# Antibody Fv designs against archaeal ribosomal protein eL31

Target, large ribosomal subunit protein eL31 from Archaea: MAEKEVEMTISLREIVYVSRKRRSSAAVSLLRGKVARFMKVPSENVWIDDSVNRFIWKRGIEKPPRKLRVKILKLEEDNSAEVLLPDQA

Starting Fv, numbered sequentially along each chain (H: heavy, L: light; target residues have no prefix): VH: EVQLQQSGAELVRAGSSVKMSCKASGYTFTRKSSNWVKQRPGQGLEWIGYIDIDTGNIKYNEKFKGKTTLTVDKSSSTAYMQLRSLTSEDSAVYFCARRELKDDSPIKYYWGQGTTLTVSS VL: DISMTQGTSSLSARLGDRVTISCRASQDIRNFLNWYQQKPDGTVSLLIYYAKRLQSGVPSRFSGSGSGTDYSLTISTLEQEDIATYFCQQRYSLTRTFGGGTKLEIK

Computed backbone of the complex, before any changes:
């Protein structure tokens, strides 16, 4: 298939090993890395939608979520992935 | 803003070959695959294939495999399409299109202005 | 190949009308459908991807709907600049295919 869709929950619990002042940025980096590994794309080819980024930073730098439900759209031609929040009604 | 600049219109004889280009310009340095699309007058759009600018990986629409060759010059971010054994069926406007990713903006698709090919006897 | 059918090749409407353009796929394409606009001067741009997601910079009067095999593009309030031909494209299969297009004109 040229494009694929996957909805999954990604654990971000490793952020507890990061200083509190870096946790939200570490959460974004961790999310990017896990999506890259799961979808088998280079991490530089993972794009995090603004809605996902705002959700991670919603409670400030120290309190990102410990896990996150996402929808991932993979484009095979670019070997890239777009990370979105799941469908909202 | 990214712009895709396609080479100029071509008037060529049947039986010959033509090579056209598609070059990215603008402030962005993000480059991905270059897709090619054919539009004949009064007809719809046909996808020809793509080439990944960075890796050189290619996918062709089976319909175009014997007709087309896609290549890339990575250093100039230029994609090329060669059409061979030209016939009147190849007279069309040919578009390139690329998907770009940027850290600070949403994903965008860009289309070139098109290259008009006229094949004469 | 997955064939894409746009049931109307030409459509006339008045400024301010609500316009709906349809697109049917020969099989389930799982919302991997794009809508493109081709202006009279030949320029093409993406309006909607993944059936319902607006491309950046596209006016909110455009919307996409549908699922499975049946998809639609809606212009809530038609404007002069919306005079164009509209194409759907499936990207579910490796061989991407387009609908035949719907030319939109002002009465």
């Amino acid at each position: 298939m040229a494009e694929k869709e996957v909805e999954m929950t990604i654990s971000l619990r490793e952020i507890v090993y990061v200083s509190r002042k870096r946790r939200s940025s570490a959460a974004v980096s961790l999310l990017r890395g896990k999506v890259a590994r799961f979808m088998k794309v280079p991490s530089e080819n993972v794009w995090i939608d603004d809605s996902v980024n705002r959700f991670i930073w919603k409670r400030g730098i120290e309190k990102p979520p410990r896990k996150l439900r996402v929808k991932i759209l993979k484009l095979e031609e670019d070997n890239s992935a777009e990370v979105l929040l799941p469908d909202q009604a | 803003e990214v712009q895709l600049q396609q080479s100029g219109a071509e008037l060529v004889r049947a039986g010959s070959s033509v090579k056209m280009s598609c070059k990215a310009s603008g402030y962005t340095f993000t480059r991905k695959s270059s897709n090619w699309v054919k539009q004949r007058p009064g007809q719809g759009l046909e996808w020809i294939g793509y080439i990944d600018i960075d890796t050189g990986n290619i996918k062709y629409n089976e319909k175009f495999k014997g007709k087309t060759t896609l290549t890339v010059d990575k250093s100039s971010s230029t994609a090329y399409m060669q059409l061979r054994s030209l016939t009147s069926e190849d007279s069309a406007v040919y578009f390139c299109a690329r998907r770009e990713l940027k850290d600070d903006s949403p994903i965008k698709y860009y289309w070139g202005q098109g290259t008009t090919l006229t094949v004469s006897s | 190949d997955i064939s894409m059918t746009q049931g109307t090749s030409s459509l006339s409407a008045r400024l301010g009308d609500r316009v709906t353009i349809s697109c049917r796929a020969s099989q389930d394409i799982r919302n991997f459908l794009n809508w493109y606009q081709q202006k009279p001067d030949g320029t093409v741009s993406l309006l909607i991807y993944y059936a319902k997601r607006l491309q950046s910079g596209v006016p909110s009067r455009f919307s996409g709907s549908g699922s499975g095999t049946d998809y639609s593009l809606t212009i809530s309030t038609l404007e002069q600049e919306d005079i164009a031909t509209y194409f759907c494209q499936q990207r579910y299969s490796l061989t991407r295919t387009f609908g035949g297009g719907t030319k939109l004109e002002i009465k």

The structures and all effects on binding are computed predictions, best read as reasonable guesses rather than measurements.

## Step 1: H:N35->V / H:D52->N / L:F32->L

The variant ranks lower than the starting design, which remains the running best. No reliable pose emerges, so only the old contacts offer clues. Valine cannot make the hydrogen bond from H:N35 in CDR-H1 to E77, and leucine removes the CDR-L1 ring lying against E3, K4 and E5. H:D52 only grazes E77 to begin with.

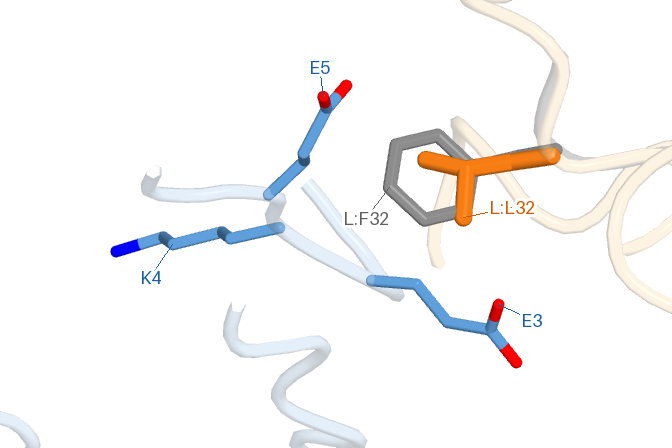
L:F32->L laid onto the earlier pose near E3, K4 and E5, with the old side chain gray, the new one orange and target residues blue. In every panel, a dashed line is a polar contact in that particular model; some don't hold up in repeat predictions, and the text doesn't count them.

## Step 2: H:S105->R / H:I107->V / L:R53->N

This combination ranks far lower and has no dependable pose. In the starting design, H:S105 and H:I107 in CDR-H3 both meet W47, while L:R53 in CDR-L2 forms salt bridges with D49 and E82. Short, neutral asparagine cannot replace those ion pairs, a plausible cost, though the swaps cannot be separated.

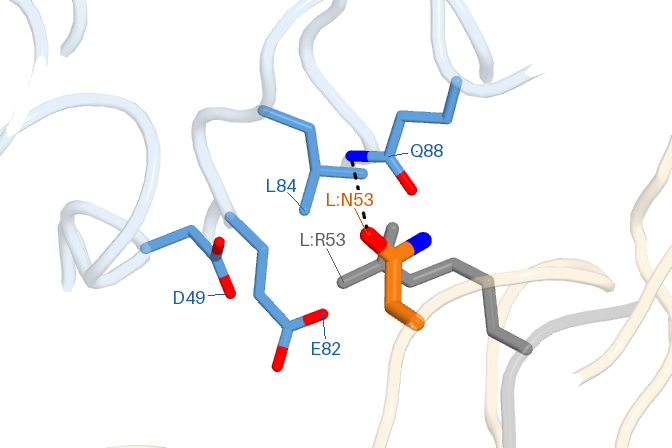
L:R53->N with D49, E82, L84 and Q88.

## Step 3: H:R99->K / H:I107->F

The pair ranks higher and becomes the running best. H:K99 in CDR-H3 still rests on L75 but trades arginine's hydrogen bond to S80 for salt bridges with E77 and D78. H:F107 keeps the contact with E82 and leaves W47 for L73 and L75. A positive charge beside an acidic loop and a ring against strand leucines both make chemical sense, and either may contribute.

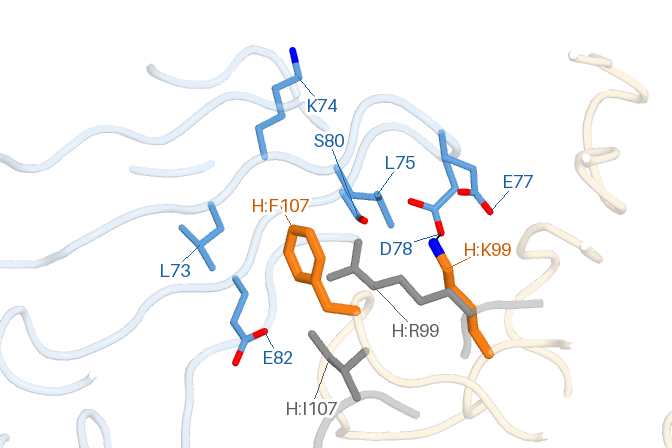
H:R99->K / H:I107->F with L73, K74, L75, E77, D78, S80 and E82.

## Step 4: L:K52->R / L:L94->R

These swaps rank higher, and both are carried forward. Their own contacts do not explain why: L:R52 in CDR-L2 gives up lysine's hold on A89, and L:R94 in CDR-L3 only brushes A2, whereas leucine lies against M1. The benefit may be indirect, since H:F107 now also reaches E3 and K74, and framework residue L:Y49 hydrogen-bonds to E82.

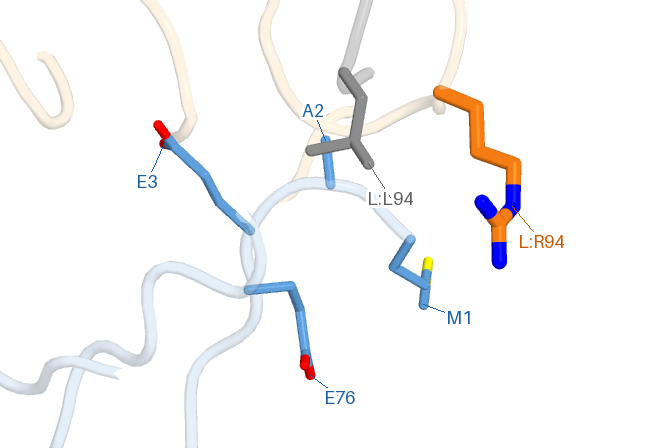
L:L94->R with M1, A2, E3 and E76.

## Step 5: H:Y50->L / H:F107->W / L:R30->E

The design ranks far lower than the running best, with no trustworthy pose. Leucine removes the CDR-H2 ring that lies against E77, and tryptophan may be too bulky for the site around L73 and L75. In CDR-L1, glutamate puts a like charge where L:R30 pairs with E5. Any of these could be responsible.

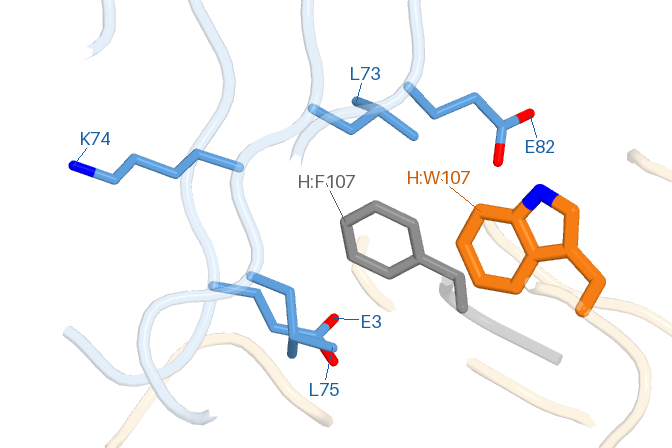
H:F107->W laid onto the earlier pose near E3, L73, K74, L75 and E82.

## Step 6: H:D103->V / L:Y50->Q

This pair also ranks far lower. H:103 in CDR-H3 hardly reaches W47 as either residue. The clearer change is in CDR-L2, where L:Q50 still touches L73 but loses tyrosine's packing on K71 and hydrogen bond to E5. A flexible amide probably covers this strand surface less well than a ring.

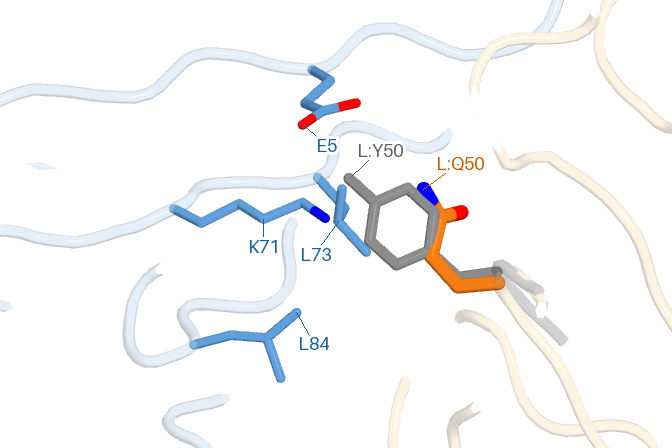
L:Y50->Q with E5, K71, L73 and L84.

## Step 7: H:K32->L / H:Y50->T / H:P106->L

The result ranks far lower, and its pose is uncertain. All the replaced residues touch the target in the running best: H:K32 at D78, H:Y50 at E77, and H:P106 at W47 and S80. The swaps remove a positive charge beside the acidic loop, a ring, and a proline that may hold CDR-H3 in shape.

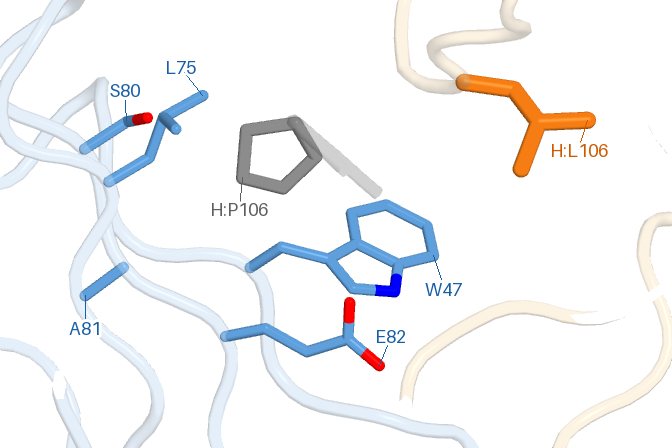
H:P106->L laid onto the earlier pose near W47, L75, S80, A81 and E82.

## Step 8: H:F107->V / L:R91->H

Together these rank far lower and leave no convincing pose. Valine is likely too small to span the surface that H:F107 covers. Histidine, shorter than arginine and mostly neutral, is unlikely to keep the salt bridges that L:R91 makes from CDR-L3 to E3 and E77.

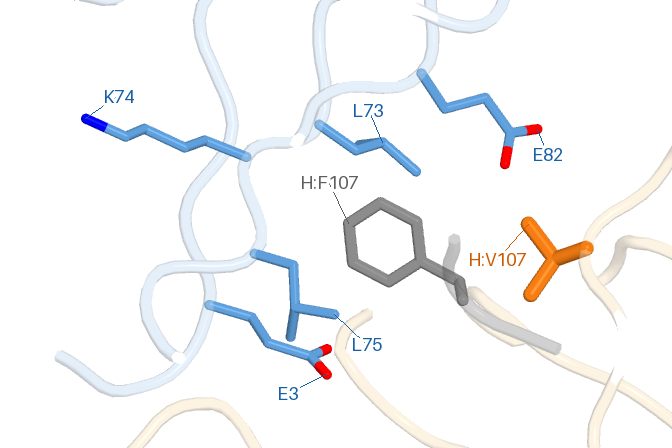
H:F107->V laid onto the earlier pose near E3, L73, K74, L75 and E82.

## Step 9: H:D104->N / L:Y50->F

The variant ranks lower. L:F50 packs against E5, K71 and L73 but lacks the hydroxyl that bonds to E5, while H:104 in CDR-H3 stays at the fringe of W47. The smaller drop than in step 6 suggests that the ring does part of tyrosine's job, although the accompanying swaps differ.

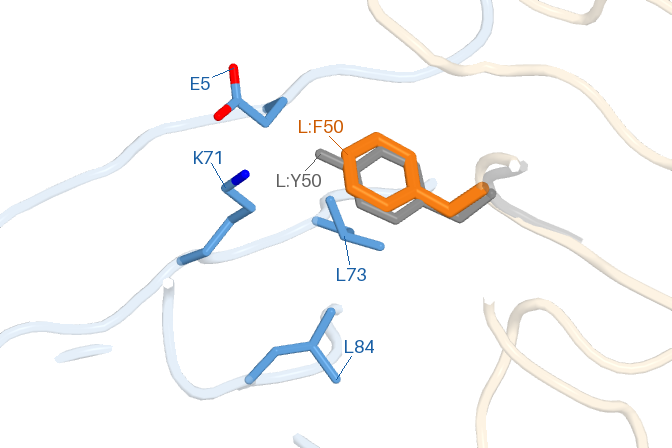
L:Y50->F with E5, K71, L73 and L84.

## Step 10: H:Y50->S / H:F107->G / L:R91->S

This set ranks far lower, without a credible pose. It strips away the ring beside E77, the ring over L73 and L75, and the charge linking E3 and E77. Serine and glycine probably leave gaps at all these sites.

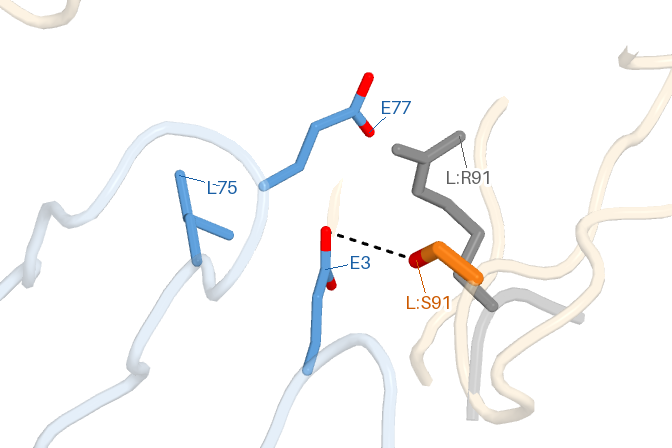
L:R91->S with E3, L75 and E77.

## Step 11: H:D52->N / H:L101->R / L:Y92->L

The design ranks higher and takes over as the running best, with all three swaps kept. H:D52 in CDR-H2 sits close to the like-charged D78, whereas asparagine hydrogen-bonds to D78 and the backbone of E77. H:101 has no lasting contact either way, and L:L92 preserves the packing on M1 and the backbone bond to A2.

Turning repulsion into hydrogen bonds is the likeliest explanation. Still, the swap is not isolated, and it also appears, with different partners, in the lower-ranking step 1.

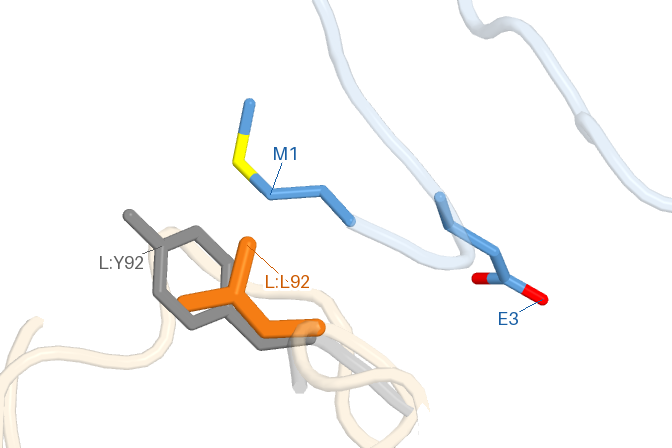
L:Y92->L with M1 and E3.

## Step 12: H:Y50->W / H:F107->M

These swaps rank lower than the new running best. H:W50 still lies against E77, but H:M107 touches W47 instead of the patch formed by E3, L73, K74, L75 and E82. L:F32 also loses L73, and L:R91 loosens its hold on E3. Hydrophobic character alone seems insufficient at H:107.

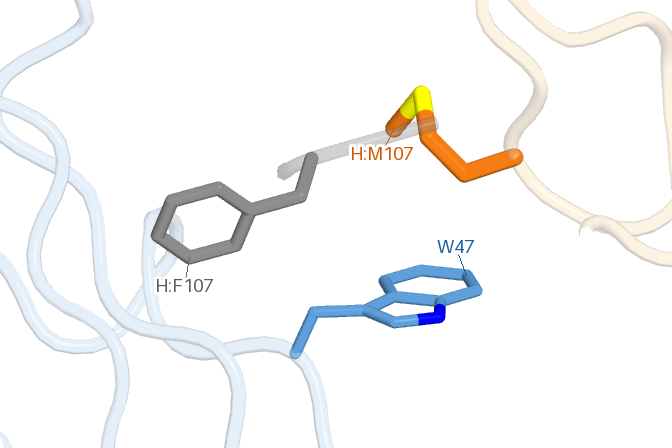
H:F107->M near W47, with the old binder laid onto the new pose.

## Step 13: H:K32->Y / L:Y50->I / L:R91->K

The combination ranks far lower. H:Y32 stays against D78 but drops the hydrogen bond to N45. L:I50 keeps L73 and loses K71, which tyrosine now both packs against and bonds to. L:K91 retains a positive charge yet loses both salt bridges, suggesting that linking E3 and E77 takes arginine's reach and forked head.

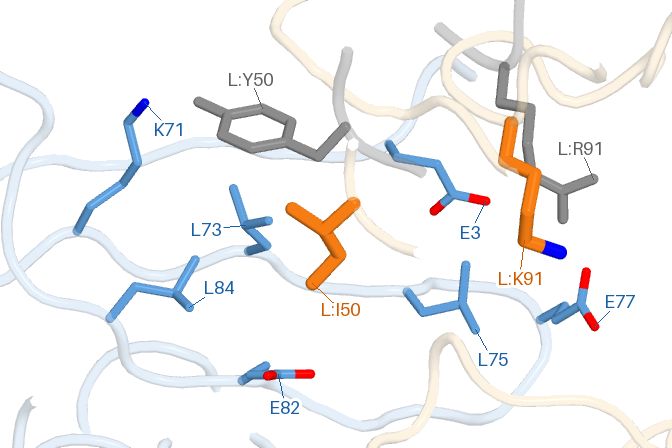
L:Y50->I / L:R91->K with E3, K71, L73, L75, E77, E82 and L84.

## Step 14: H:F107->I / L:L94 restored by L:R94->L

Returning both positions to their starting residues ranks lower. L:L94 packs on A2, but H:I107, like methionine, meets W47 instead of the leucine patch. The H:K99 salt bridge to D78 and the H:S105 hydrogen bond to E82 also disappear, so phenylalanine may help seat the whole of CDR-H3.

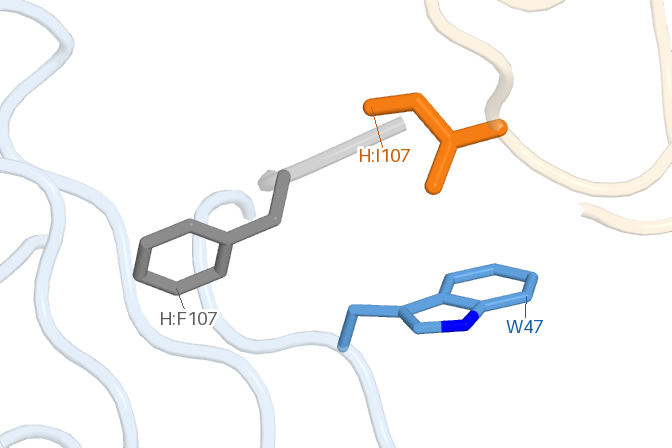
H:F107->I near W47, with the old binder laid onto the new pose.

## Step 15: H:Y50->N / H:D104->K

This variant ranks far lower. H:N50 replaces ring packing on E77 with a hydrogen bond, and H:K104 remains marginal to W47. CDR-H3 gains contacts around E44, N45 and W47 while losing others at D78, S80 and E82. The new bond apparently cannot make up for the lost ring, though the charge reversal could also disturb the loop.

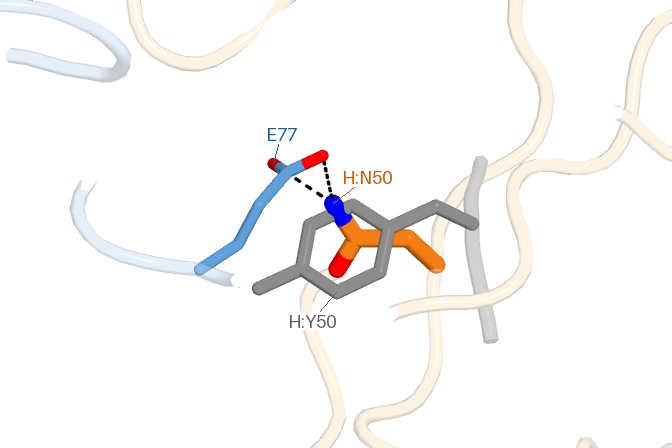
H:Y50->N with E77.

## Step 16: H:D104->R / H:F107->I / L:R53->N

The design ranks far lower, and its pose shifts. H:R104 finds no stable partner, H:I107 again settles on W47, and L:N53 keeps L84 but loses the salt bridges to D49 and E82. New polar contacts, including H:K99 with E82, do not appear to compensate.

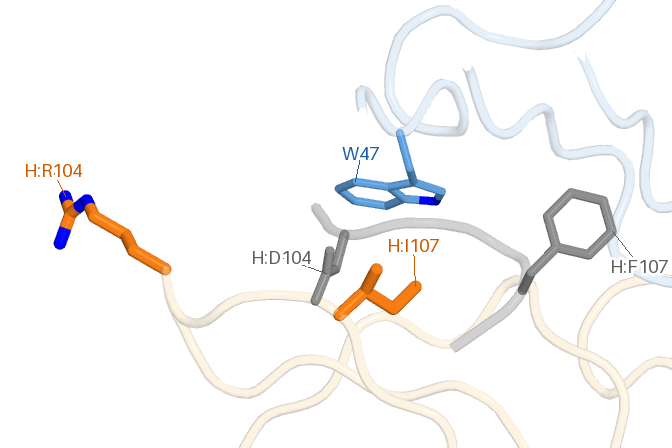
H:F107->I / H:D104->R near W47, with the old binder laid onto the new pose.

## Step 17: H:N52->S / L:F32->Y

The pair ranks far lower. H:S52 only skims E77, losing asparagine's hydrogen bonds to the acidic loop. L:Y32 gains bonds to the backbone of K4 and E5 but leaves L73, and L:R91 loses its backbone bond and packing with E3. Serine may be too short, and the added hydroxyl may displace the ring.

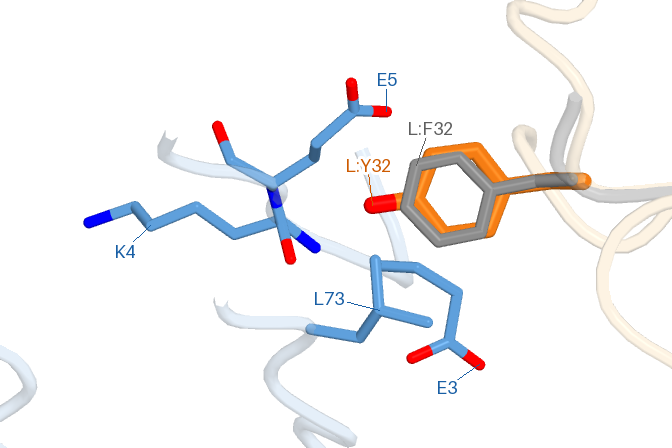
L:F32->Y with E3, K4, E5 and L73.

## The best design

The design from step 11 is the overall best. It ranks far higher than the start, and its interface is predicted with confidence. It carries H:D52->N / H:R99->K / H:L101->R / H:I107->F / L:K52->R / L:Y92->L / L:L94->R.

Final sequence: VH: EVQLQQSGAELVRAGSSVKMSCKASGYTFTRKSSNWVKQRPGQGLEWIGYINIDTGNIKYNEKFKGKTTLTVDKSSSTAYMQLRSLTSEDSAVYFCARKERKDDSPFKYYWGQGTTLTVSS VL: DISMTQGTSSLSARLGDRVTISCRASQDIRNFLNWYQQKPDGTVSLLIYYARRLQSGVPSRFSGSGSGTDYSLTISTLEQEDIATYFCQQRLSRTRTFGGGTKLEIK

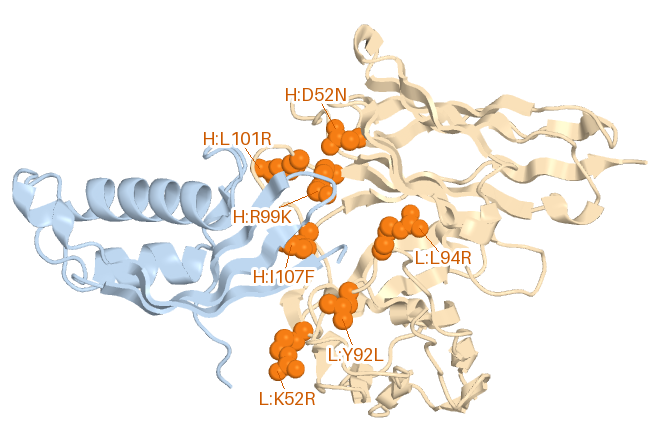
The whole final complex, with the target pale blue, the binder pale orange and side chains that differ from the start as orange spheres.

## What the predictions favor against eL31

Most swaps come in groups, so these preferences are inferred from patterns. On the strand surface around L73 and L75, the predictions favor aromatic rings: phenylalanine at H:107 and L:32, and tyrosine at L:50, whose hydroxyl can reach E5 or K71.

The acidic loop at E77 and D78 suits hydrogen-bond donors and positive charges: H:K32, H:S33, H:N35, H:N52, H:K99 and L:R96, with the ring of H:Y50 alongside. Arginine is favored where one residue links two acids, as L:R91 does for E3 and E77, and L:R53 for D49 and E82. H:S105 and L:Y49 add hydrogen bonds to E82, while H:P106 covers W47 and S80. At the target's N-terminus, L:92 keeps its contacts as either tyrosine or leucine.

The predictions argue against negative charge beside D78 or E5, replacing the interface rings with smaller or aliphatic side chains, and shortening the bridging arginines. Larger rings bring no evident gain, and new hydrogen bonds seem a poor trade when they cost existing packing.